A loop tryptophan stood out in this binding site, which also took in an acid-rich helix and a stretch of mixed greasy and charged residues. The target was a GNAT family N-acetyltransferase from Bacillaceae, possibly one domain of the full protein, and the binder was a 76-residue minibinder. All structures and binding effects described here were computed, and none was measured.

Target sequence: MHLIEIRRPLETDRKELQHFFDIMLKSTFDKNGIANLVEDRQMELQEKQDQLNEDFASGGKKRYFLLATDKATGDLLGCIAYGPVSALIVRETKGEFTDMLEVGTAFVHPDHQNKGIGTLLLQAILEVLKSKGIKEYCLDSGYQLAQKVWTKKLGSPYLLLEDYWGEGAHHMIWRRQMDK

Starting binder: MLKLSFEEPSIPYREARRLKFDYRPRTLEVLAEAKTDEEVERMAEEIKEEVARDHPEVKDDLDWLIAFFFYQYGRL

The two are predicted to dock like this:
């Protein structure tokens, strides 16, 4: 049983985390059968890099990442973040979610999946939000496998956008209340 | 101040995202050079005119697109 540390990223983590985003996006696109969409993957990678820059530049105030690391090896096992709601969500909720925070960038390294790390990261980021008095958050996914995971964890989506990315390629948006 | 509208644009999100990436260097140039929100808005209008020239097919979505280009960078 490995000991897992949940912590904030440091500038010294930047290169490893950028590489991790690349690994995770390649894995996600491959597992969802869209590995041929190289330009879309590169755009998403740049977006994750921009979000990490927002975290560092704002001291975690504008975007807030958490990392899961192996205490024995220092290996990066996963990440999760919250930040301002995306333009996609604002647009598709017709402005209803404009002031909401979004939880996203929930990655667990492929070699360490199904070991509870994703649940640990989610619990940790929600505890950060709760400690700041945040009463609700949103989350979305256009990836079929992630949609199955989130539907099991969170229930039915608040909004289902059928064929949003093309025939059979849906988008889902969730809205969740904090406990208590 | 550039405001992300909830008005429903006609351009598909994936295409808007492609345009945002095509103009990313220009957007970043504005953010690096502008000293005030008023300067950001003025310089963003220049990008809007460039987009209108290069992509006349998106003319009905220009206001939304320019706000979208800057949204992630905290100018919304």
């Amino acid at each position: 049983m490995h000991l897992i540390e949940i912590r904030r990223p440091l500038e010294t983590d930047r290169k490893e985390l950028q590489h991790f985003f690349d690994i995770m996006l390649k894995s996600t696109f491959d597992k969802n059968g869209i590995a041929n969409l190289v330009e879309d993957r590169q755009m998403e990678l740049q977006e994750k890099q921009d979000q990490l820059n927002e975290d560092f530049a704002s001291g975690g105030k504008k975007r807030y990442f958490l990392l899961a690391t192996d205490k024995a090896t220092g290996d990066l096992l996963g990440c999760i973040a919250y930040g301002p709601v995306s333009a996609l969500i604002v647009r598709e909720t017709k402005g209803e979610f404009t002031d909401m925070l979004e939880v996203g960038t929930a990655f667990v390294h492929p070699d360490h999946q199904n070991k509870g790390i994703g649940t640990l990261l989610l619990q940790a980021i929600l505890e950060v939000l709760k400690s700041k008095g945040i009463k609700e958050y949103c989350l979305d996914s256009g990836y079929q496998l992630a949609q199955k995971v989130w539907t099991k964890k969170l229930g039915s989506p608040y909004l289902l956008l059928e064929d949003y990315w093309g025939e059979g390629a849906h988008h889902m948006i969730w809205r969740r209340q904090m406990d208590k | 101040m550039l405001k992300l509208s909830f008005e429903e644009p006609s351009i598909p999100y994936r295409e808007a995202r492609r345009l945002k990436f095509d103009y990313r260097p220009r957007t970043l140039e504005v953010l690096a050079e502008a000293k005030t929100d008023e300067e950001v808005e003025r310089m963003a209008e220049e990008i809007k005119e460039e987009v209108a020239r290069d992509h006349p097919e998106v003319k009905d979505d220009l206001d939304w697109l320019i706000a979208f280009f800057f949204y992630q960078y905290g100018r919304l």

The binder's first helix faced the target's acidic helix and the tryptophan, Trp165. Its N-terminal loop and third helix met the target between Val85 and Gly95. Each round made swaps in the parent, the best binder up to that point, and was compared with it.

## Round 1: Phe21, Arg24, Tyr73

The swaps were Phe21 to Asn, Arg24 to Tyr and Tyr73 to Arg. In the first helix, Phe21 had rested on target Met43, Gln46 and Glu47, while Arg24 lay against Gln46 and formed a salt bridge with Asp50. Tyr73, in the third helix, only grazed the target. The variant ranked far worse. It had no reliable pose, perhaps because an aromatic surface and a charge pair disappeared together.

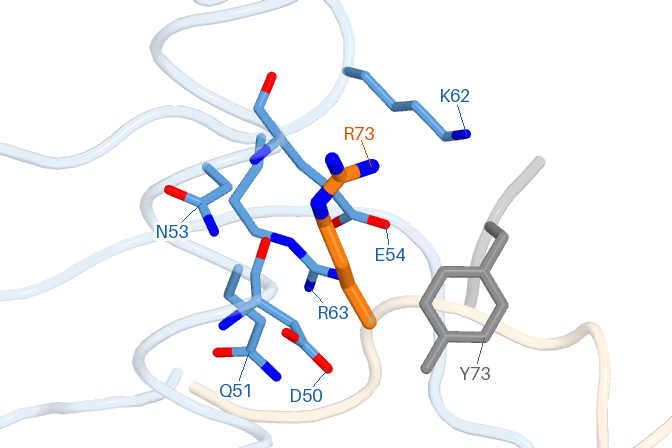
Tyr73 to Arg on the parent's pose, with the old side chain gray, the new one orange, and target residues including Asp50, Glu54 and Lys62 blue. In every panel, a dashed line is a polar contact in that particular model; the discussion ignores those that don't recur across predictions.

## Round 2: Glu8, Phe21, Tyr73

Glu8 to Ala removed a loop residue paired with target Lys94, alongside Phe21 to Glu and Tyr73 to Val. Predicted affinity was far lower, and the binder's placement was uncertain. Glu21 would have brought negative charge toward target Glu47, a plausible source of repulsion.

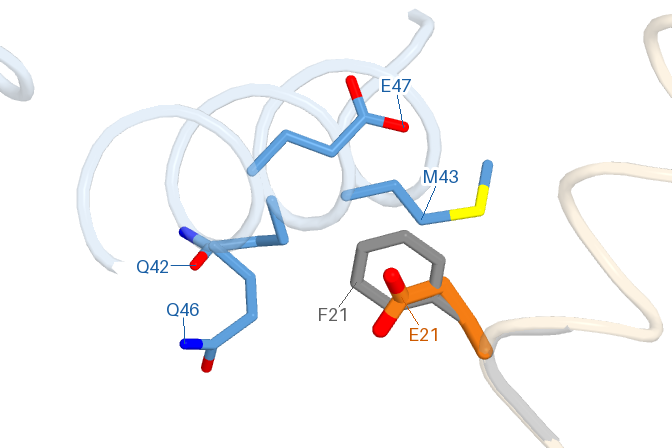
Phe21 to Glu on the parent's pose, beside target Met43, Gln46 and Glu47.

## Round 3: Ile11, Arg18, Phe21

This round combined Ile11 to Arg, Arg18 to Lys and Phe21 to Ile. The loop backbone at Ile11 had hydrogen-bonded to target Arg91, and Arg18 had paired with target Glu39. The design ranked much worse, with no dependable pose. Like charges near Arg91, or the loss of the flat ring at 21, might have been responsible.

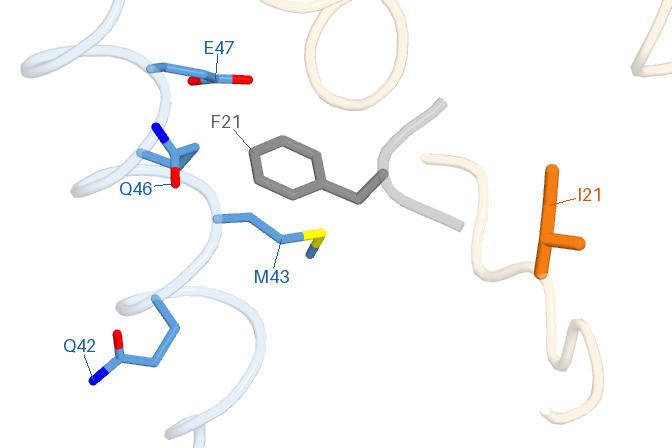
Phe21 to Ile on the parent's pose, near target Met43, Gln46 and Glu47.

## Round 4: Phe21, Arg24

Phe21 to Leu and Arg24 to Lys kept the general character of the residues that met the target from Met43 to Asp50. Predicted affinity came out far lower. Lys24 still paired with Asp50, but Leu21 reached only Met43, and neither touched Gln46. The pose shifted, separating binder Tyr13 from target Trp165, Arg18 from Glu39 and Tyr71 from Val85. Side-chain shape apparently mattered beyond greasiness and charge.

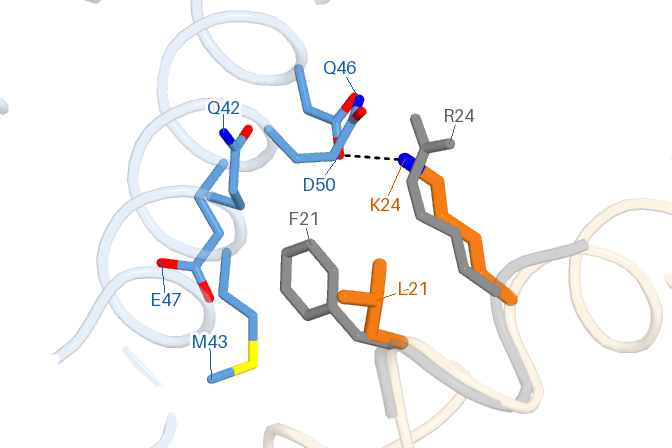
Phe21 to Leu and Arg24 to Lys, with target Met43, Gln46, Glu47 and Asp50.

## Round 5: Ile11, Arg18

Ile11 to Glu changed the residue whose backbone held target Arg91, and Arg18 to Trp replaced the partner of target Glu39. The pair ranked far worse and gave no trustworthy pose. Tryptophan could not form a salt bridge, which may explain part of the loss.

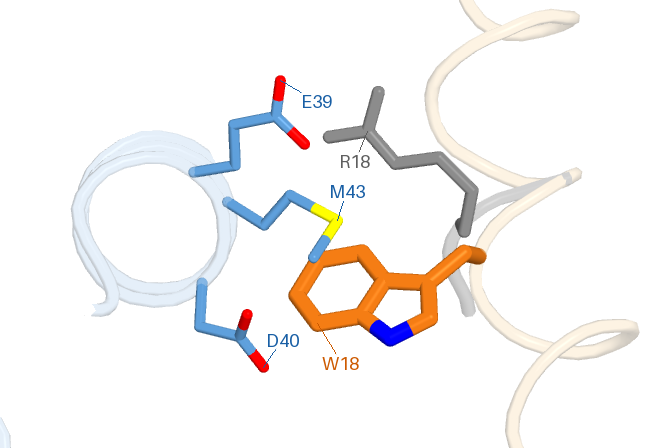
Arg18 to Trp on the parent's pose, beside target Glu39, Asp40 and Met43.

## Round 6: Tyr13, Tyr73

Tyr13 to Met came with Tyr73 to His. Tyr13, in the first helix, had nestled among target Ala87, Leu88, Arg91, Tyr164 and Trp165. The result was a much lower predicted affinity. Met13 kept all but Ala87, and His73 gained contacts with target Glu54, Lys62 and Arg63. However, binder Arg17 lost target Met43, Arg18 lost Glu39 and Phe21 lost Glu47, suggesting that the first helix sat less snugly.

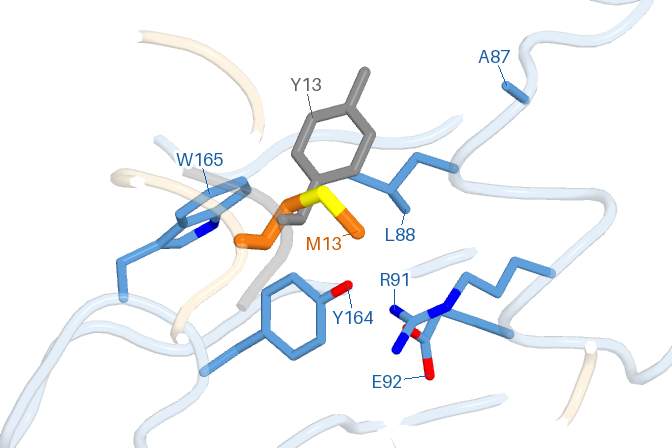
Tyr13 to Met among target Leu88, Arg91, Tyr164 and Trp165.

## Round 7: Leu4, Arg17

Leu4 to Phe enlarged a loop residue resting on target Ala87 and Val90. Arg17 to Tyr replaced a first-helix residue that lay on target Met43 and bridged Glu44 and Glu47. This variant ranked far worse, and its pose was unresolved. Losing the positive charge between those glutamates was a likely cost, though the bulkier Phe4 could also have interfered.

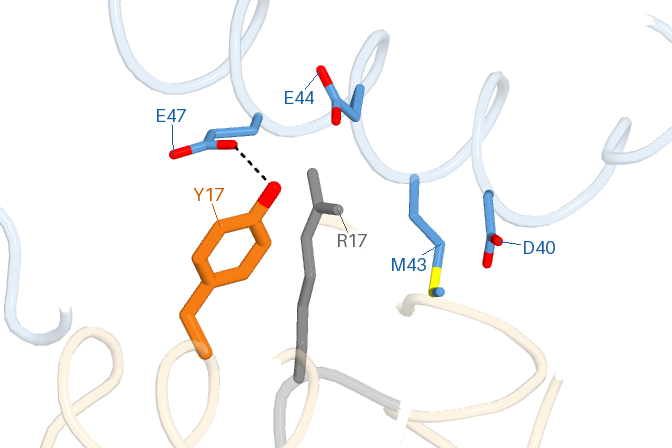
Arg17 to Tyr, near target Met43, Glu44 and Glu47.

## Round 8: Pro12, Arg24

Pro12 to Met altered a loop residue that brushed target Arg91, while Arg24 to Gln neutralized the partner of target Asp50. Predicted affinity was far lower, with no convincing placement. Either the missing salt bridge or a floppier loop could have accounted for it.

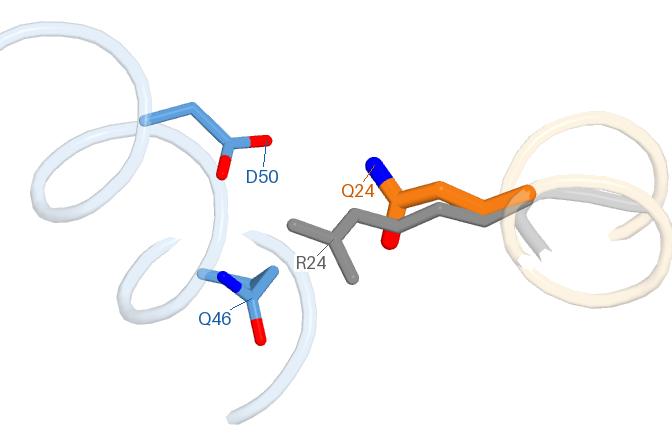
Arg24 to Gln on the parent's pose, with target Gln46 and Asp50.

## Round 9: Leu4, Phe21, Tyr73

Leu4 to Asn put a polar group where leucine had covered target Ala87 and Val90, joined by Phe21 to Tyr and Tyr73 to Asp. Together they ranked much worse. Asn4 made no lasting contact, and Tyr21 retained only Met43 of phenylalanine's partners. Asp73 touched target Pro84 but sat near the like-charged Glu54. Lost packing and repulsion probably both contributed.

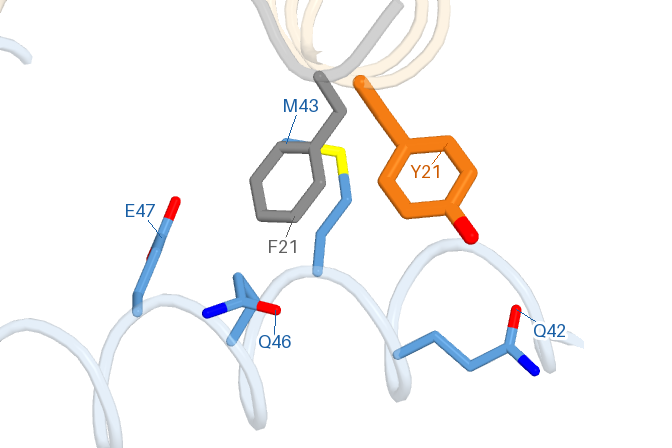
Phe21 to Tyr, beside target Met43, Gln46 and Glu47.

## Round 10: Phe21, Tyr73

Phe21 to Leu returned to the ring lying across the acidic helix, this time with Tyr73 to Trp at the interface's edge. The design ranked far worse. Trp73 remained peripheral, and Leu21 again touched only target Met43. The repeat pointed toward leucine's shorter reach, although neither swap was tested alone.

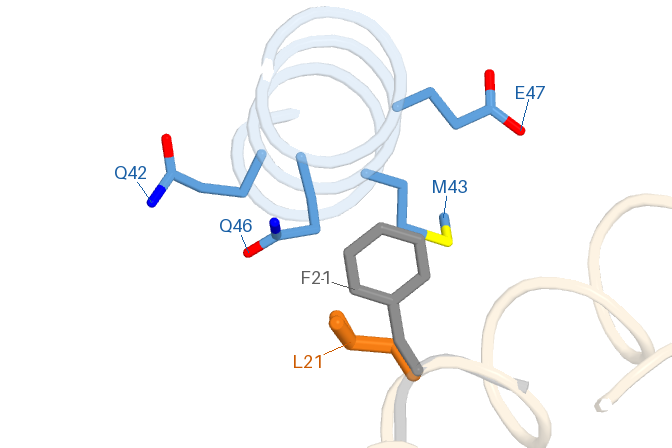
Phe21 to Leu, with target Met43, Gln46 and Glu47.

## Round 11: His55, Gln72

His55 to Phe changed a loop residue with no stable target contact. Gln72 to Pro changed a third-helix residue that skimmed target Glu47 and Glu54. Predicted affinity was much lower, and no firm pose emerged. The contacts offered little explanation, but proline may have distorted the helix beside binder Tyr71.

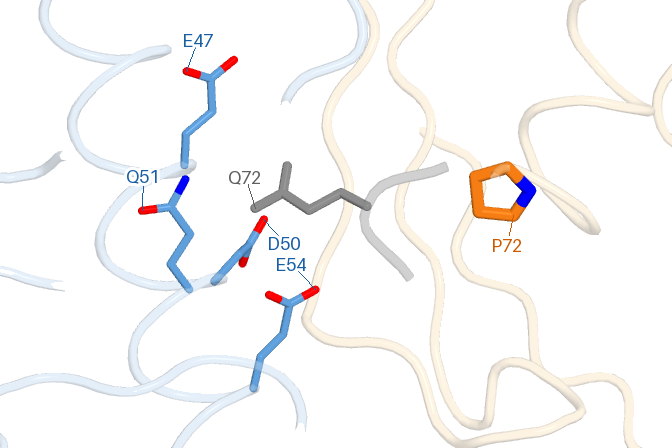
Gln72 to Pro on the parent's pose, near target Glu47 and Glu54.

## Round 12: Asp22, Gln72

Asp22 to Lys reversed a first-helix charge that had no regular partner on the target, and Gln72 to Asp revisited the residue skimming target Glu47 and Glu54. The variant ranked better and became the parent. Lys22 made no lasting contact, but Asp72 formed a backbone hydrogen bond to target Lys62, and binder Lys20 gained a salt bridge with Glu47. A more positive first helix may have suited the acidic surface, though the swaps' effects could not be separated.

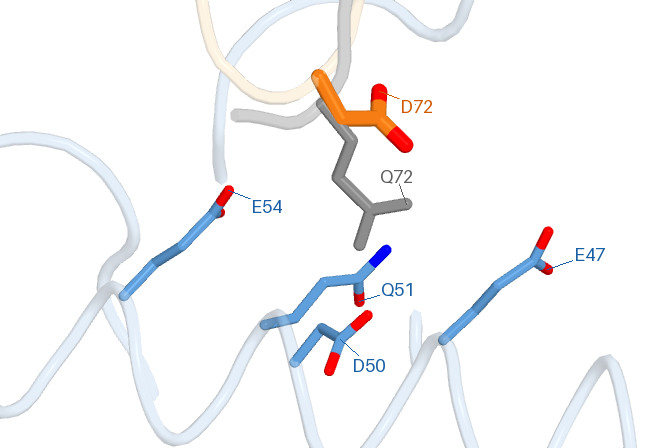
Gln72 to Asp, with target Glu47, Asp50, Gln51 and Glu54.

## Round 13: Tyr13, Arg17

Tyr13 to Trp enlarged the ring that now touched target Leu88, Tyr164 and Trp165. Arg17 to Lys shortened the residue bridging target Glu44 and Glu47. Predicted affinity was lower, so the parent stayed. Trp13 gained Ala87 and Arg91 but lost Tyr164, while Lys17 kept its salt bridges and lost its packing. Binder Asp72 also came near target Glu47. The altered fit at 13 or that repulsion may have been the cost.

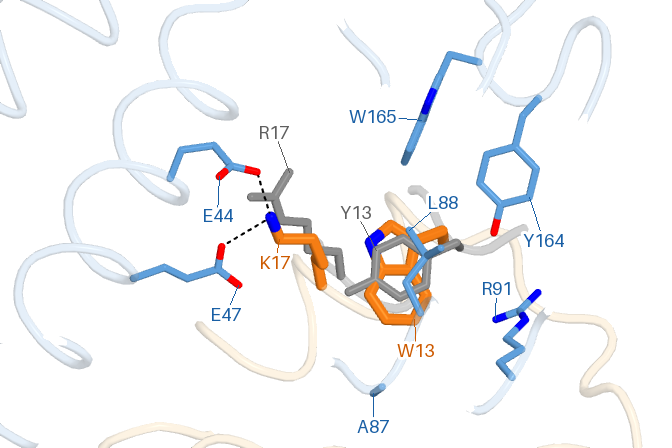
Tyr13 to Trp and Arg17 to Lys, with target Glu44, Glu47, Leu88, Tyr164 and Trp165.

## Round 14: Arg14, Tyr71

The swaps were Arg14 to Asn and Tyr71 to Met. Arg14 had paired with target Asp40 and leaned on Trp165. Tyr71 had hydrogen-bonded to the backbone of target Val85 and covered Ser86 and Ala87. This design ranked far worse. Asn14 kept only Trp165, and Met71 only Ala87. Binder Arg18 picked up Asp40, but Lys20 let go of Glu47. The missing polar anchors probably outweighed the new pairing.

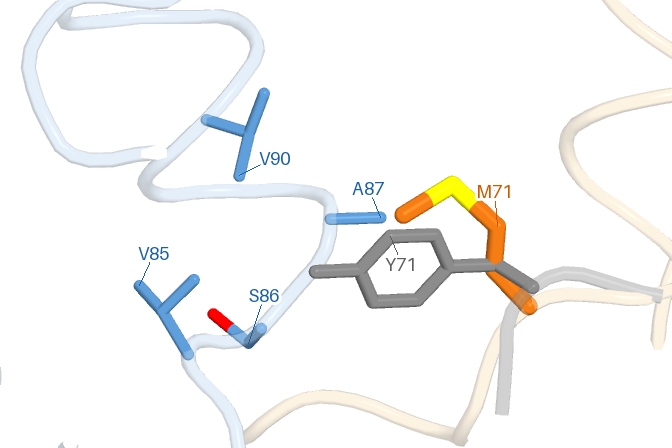
Tyr71 to Met, beside target Val85, Ser86 and Ala87.

## Round 15: Phe6, Glu8, Gly74

Phe6 to Lys and Glu8 to Lys changed loop residues that both touched target Lys94, with Phe6 also reaching Gly95. Gly74 to Leu changed a third-helix position without steady target contact. Predicted affinity was higher, and all three were carried forward. Lys8 formed a salt bridge with target Glu92, Lys6 only brushed Lys94, and binder Arg18 added a bridge to target Asp40. Leu74 stayed off the interface but may have steadied its helix, as leucine favors helices more than glycine does.

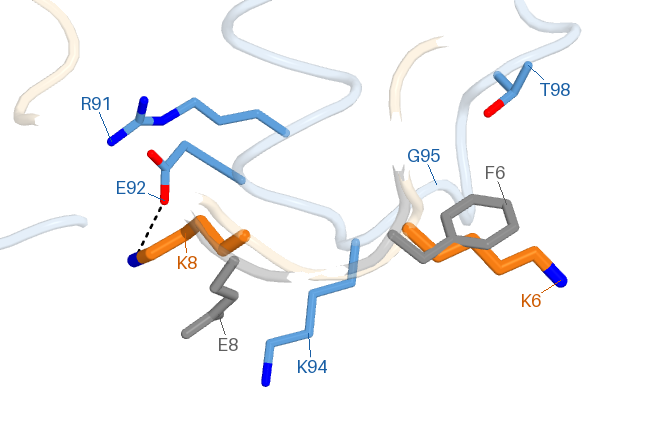
Glu8 to Lys and Phe6 to Lys, near target Arg91, Glu92 and Lys94.

## Round 16: Lys8, Arg17

Lys8 to Leu removed the new partner of target Glu92, and Arg17 to Lys again changed the residue between target Glu44 and Glu47. The ranking was essentially unchanged, and the parent was kept. Leu8 settled on target Arg91, while Lys17 preserved both salt bridges and the Met43 contact. Lysine thus seemed acceptable at 17, and the Glu92 bridge replaceable.

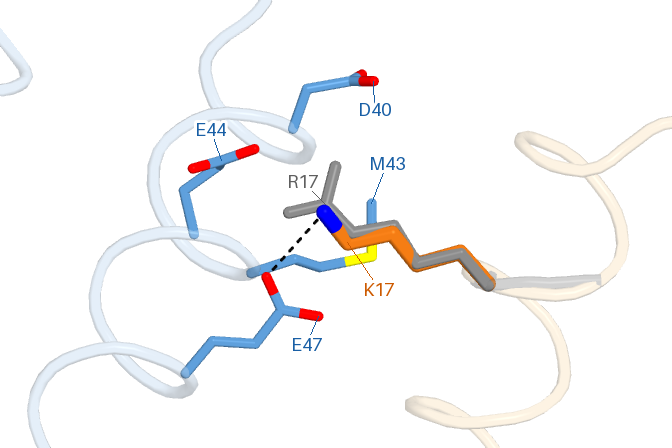
Arg17 to Lys, with target Met43, Glu44 and Glu47.

## Round 17: Ile11, Tyr13, Phe21

Ile11 to Asp, Tyr13 to Glu and Phe21 to Tyr altered the contacts with target Arg91, the Tyr164 and Trp165 patch, and the acidic helix, respectively. Predicted affinity was far lower, with no credible pose. Placing a charge on the aromatic patch was probably costly, though the other swaps may have added to it.

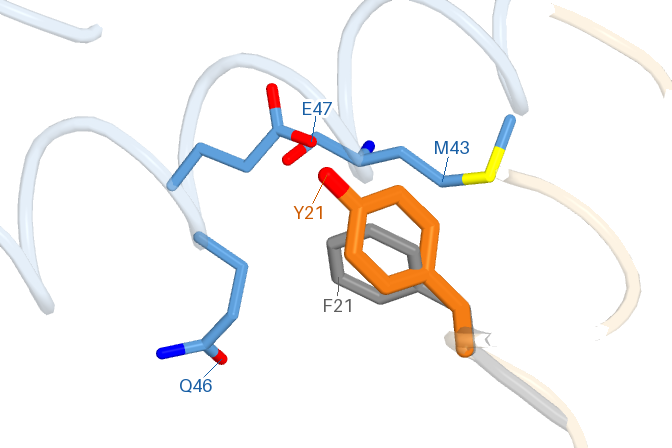
Phe21 to Tyr on the parent's pose, beside target Met43, Gln46 and Glu47.

## The final design

The best binder came from round 15 and carried Phe6 to Lys, Glu8 to Lys, Asp22 to Lys, Gln72 to Asp and Gly74 to Leu. It ranked far better than the start, and its interface was predicted with confidence.

Final binder: MLKLSKEKPSIPYREARRLKFKYRPRTLEVLAEAKTDEEVERMAEEIKEEVARDHPEVKDDLDWLIAFFFYDYLRL

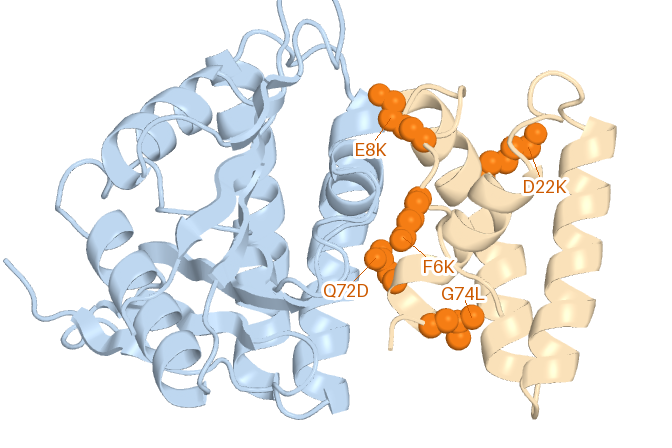
The whole final complex, with the target pale blue, the binder pale orange and the changed side chains as orange spheres.

## What the target wanted

The predictions favored positive side chains along the target's acidic helix: binder Arg14 at Asp40, Arg18 at Glu39 and Asp40, arginine or lysine at 17 between Glu44 and Glu47, Lys20 at Glu47, and Arg24 at Asp50.

They also favored keeping the binder's Phe21 across target Met43, Gln46 and Glu47, Tyr13 against Leu88, Tyr164 and Trp165, and Tyr71 bonded to the Val85 backbone. Binder Leu4 and Phe68 supplied greasy cover around target Ala87, while Pro9, Trp64 and the Ile11 backbone held Arg91. Binder position 8 accepted lysine or leucine.

Changes to avoid, by these predictions, included replacing the binder's aromatic anchors, neutralizing its first-helix arginines, charging position 11 and putting proline in the third helix. Every variant that replaced Tyr73 also ranked far worse, but each had lost Phe21 or Tyr13 too. Since swaps always came in groups, all of these single-position preferences remained inferences.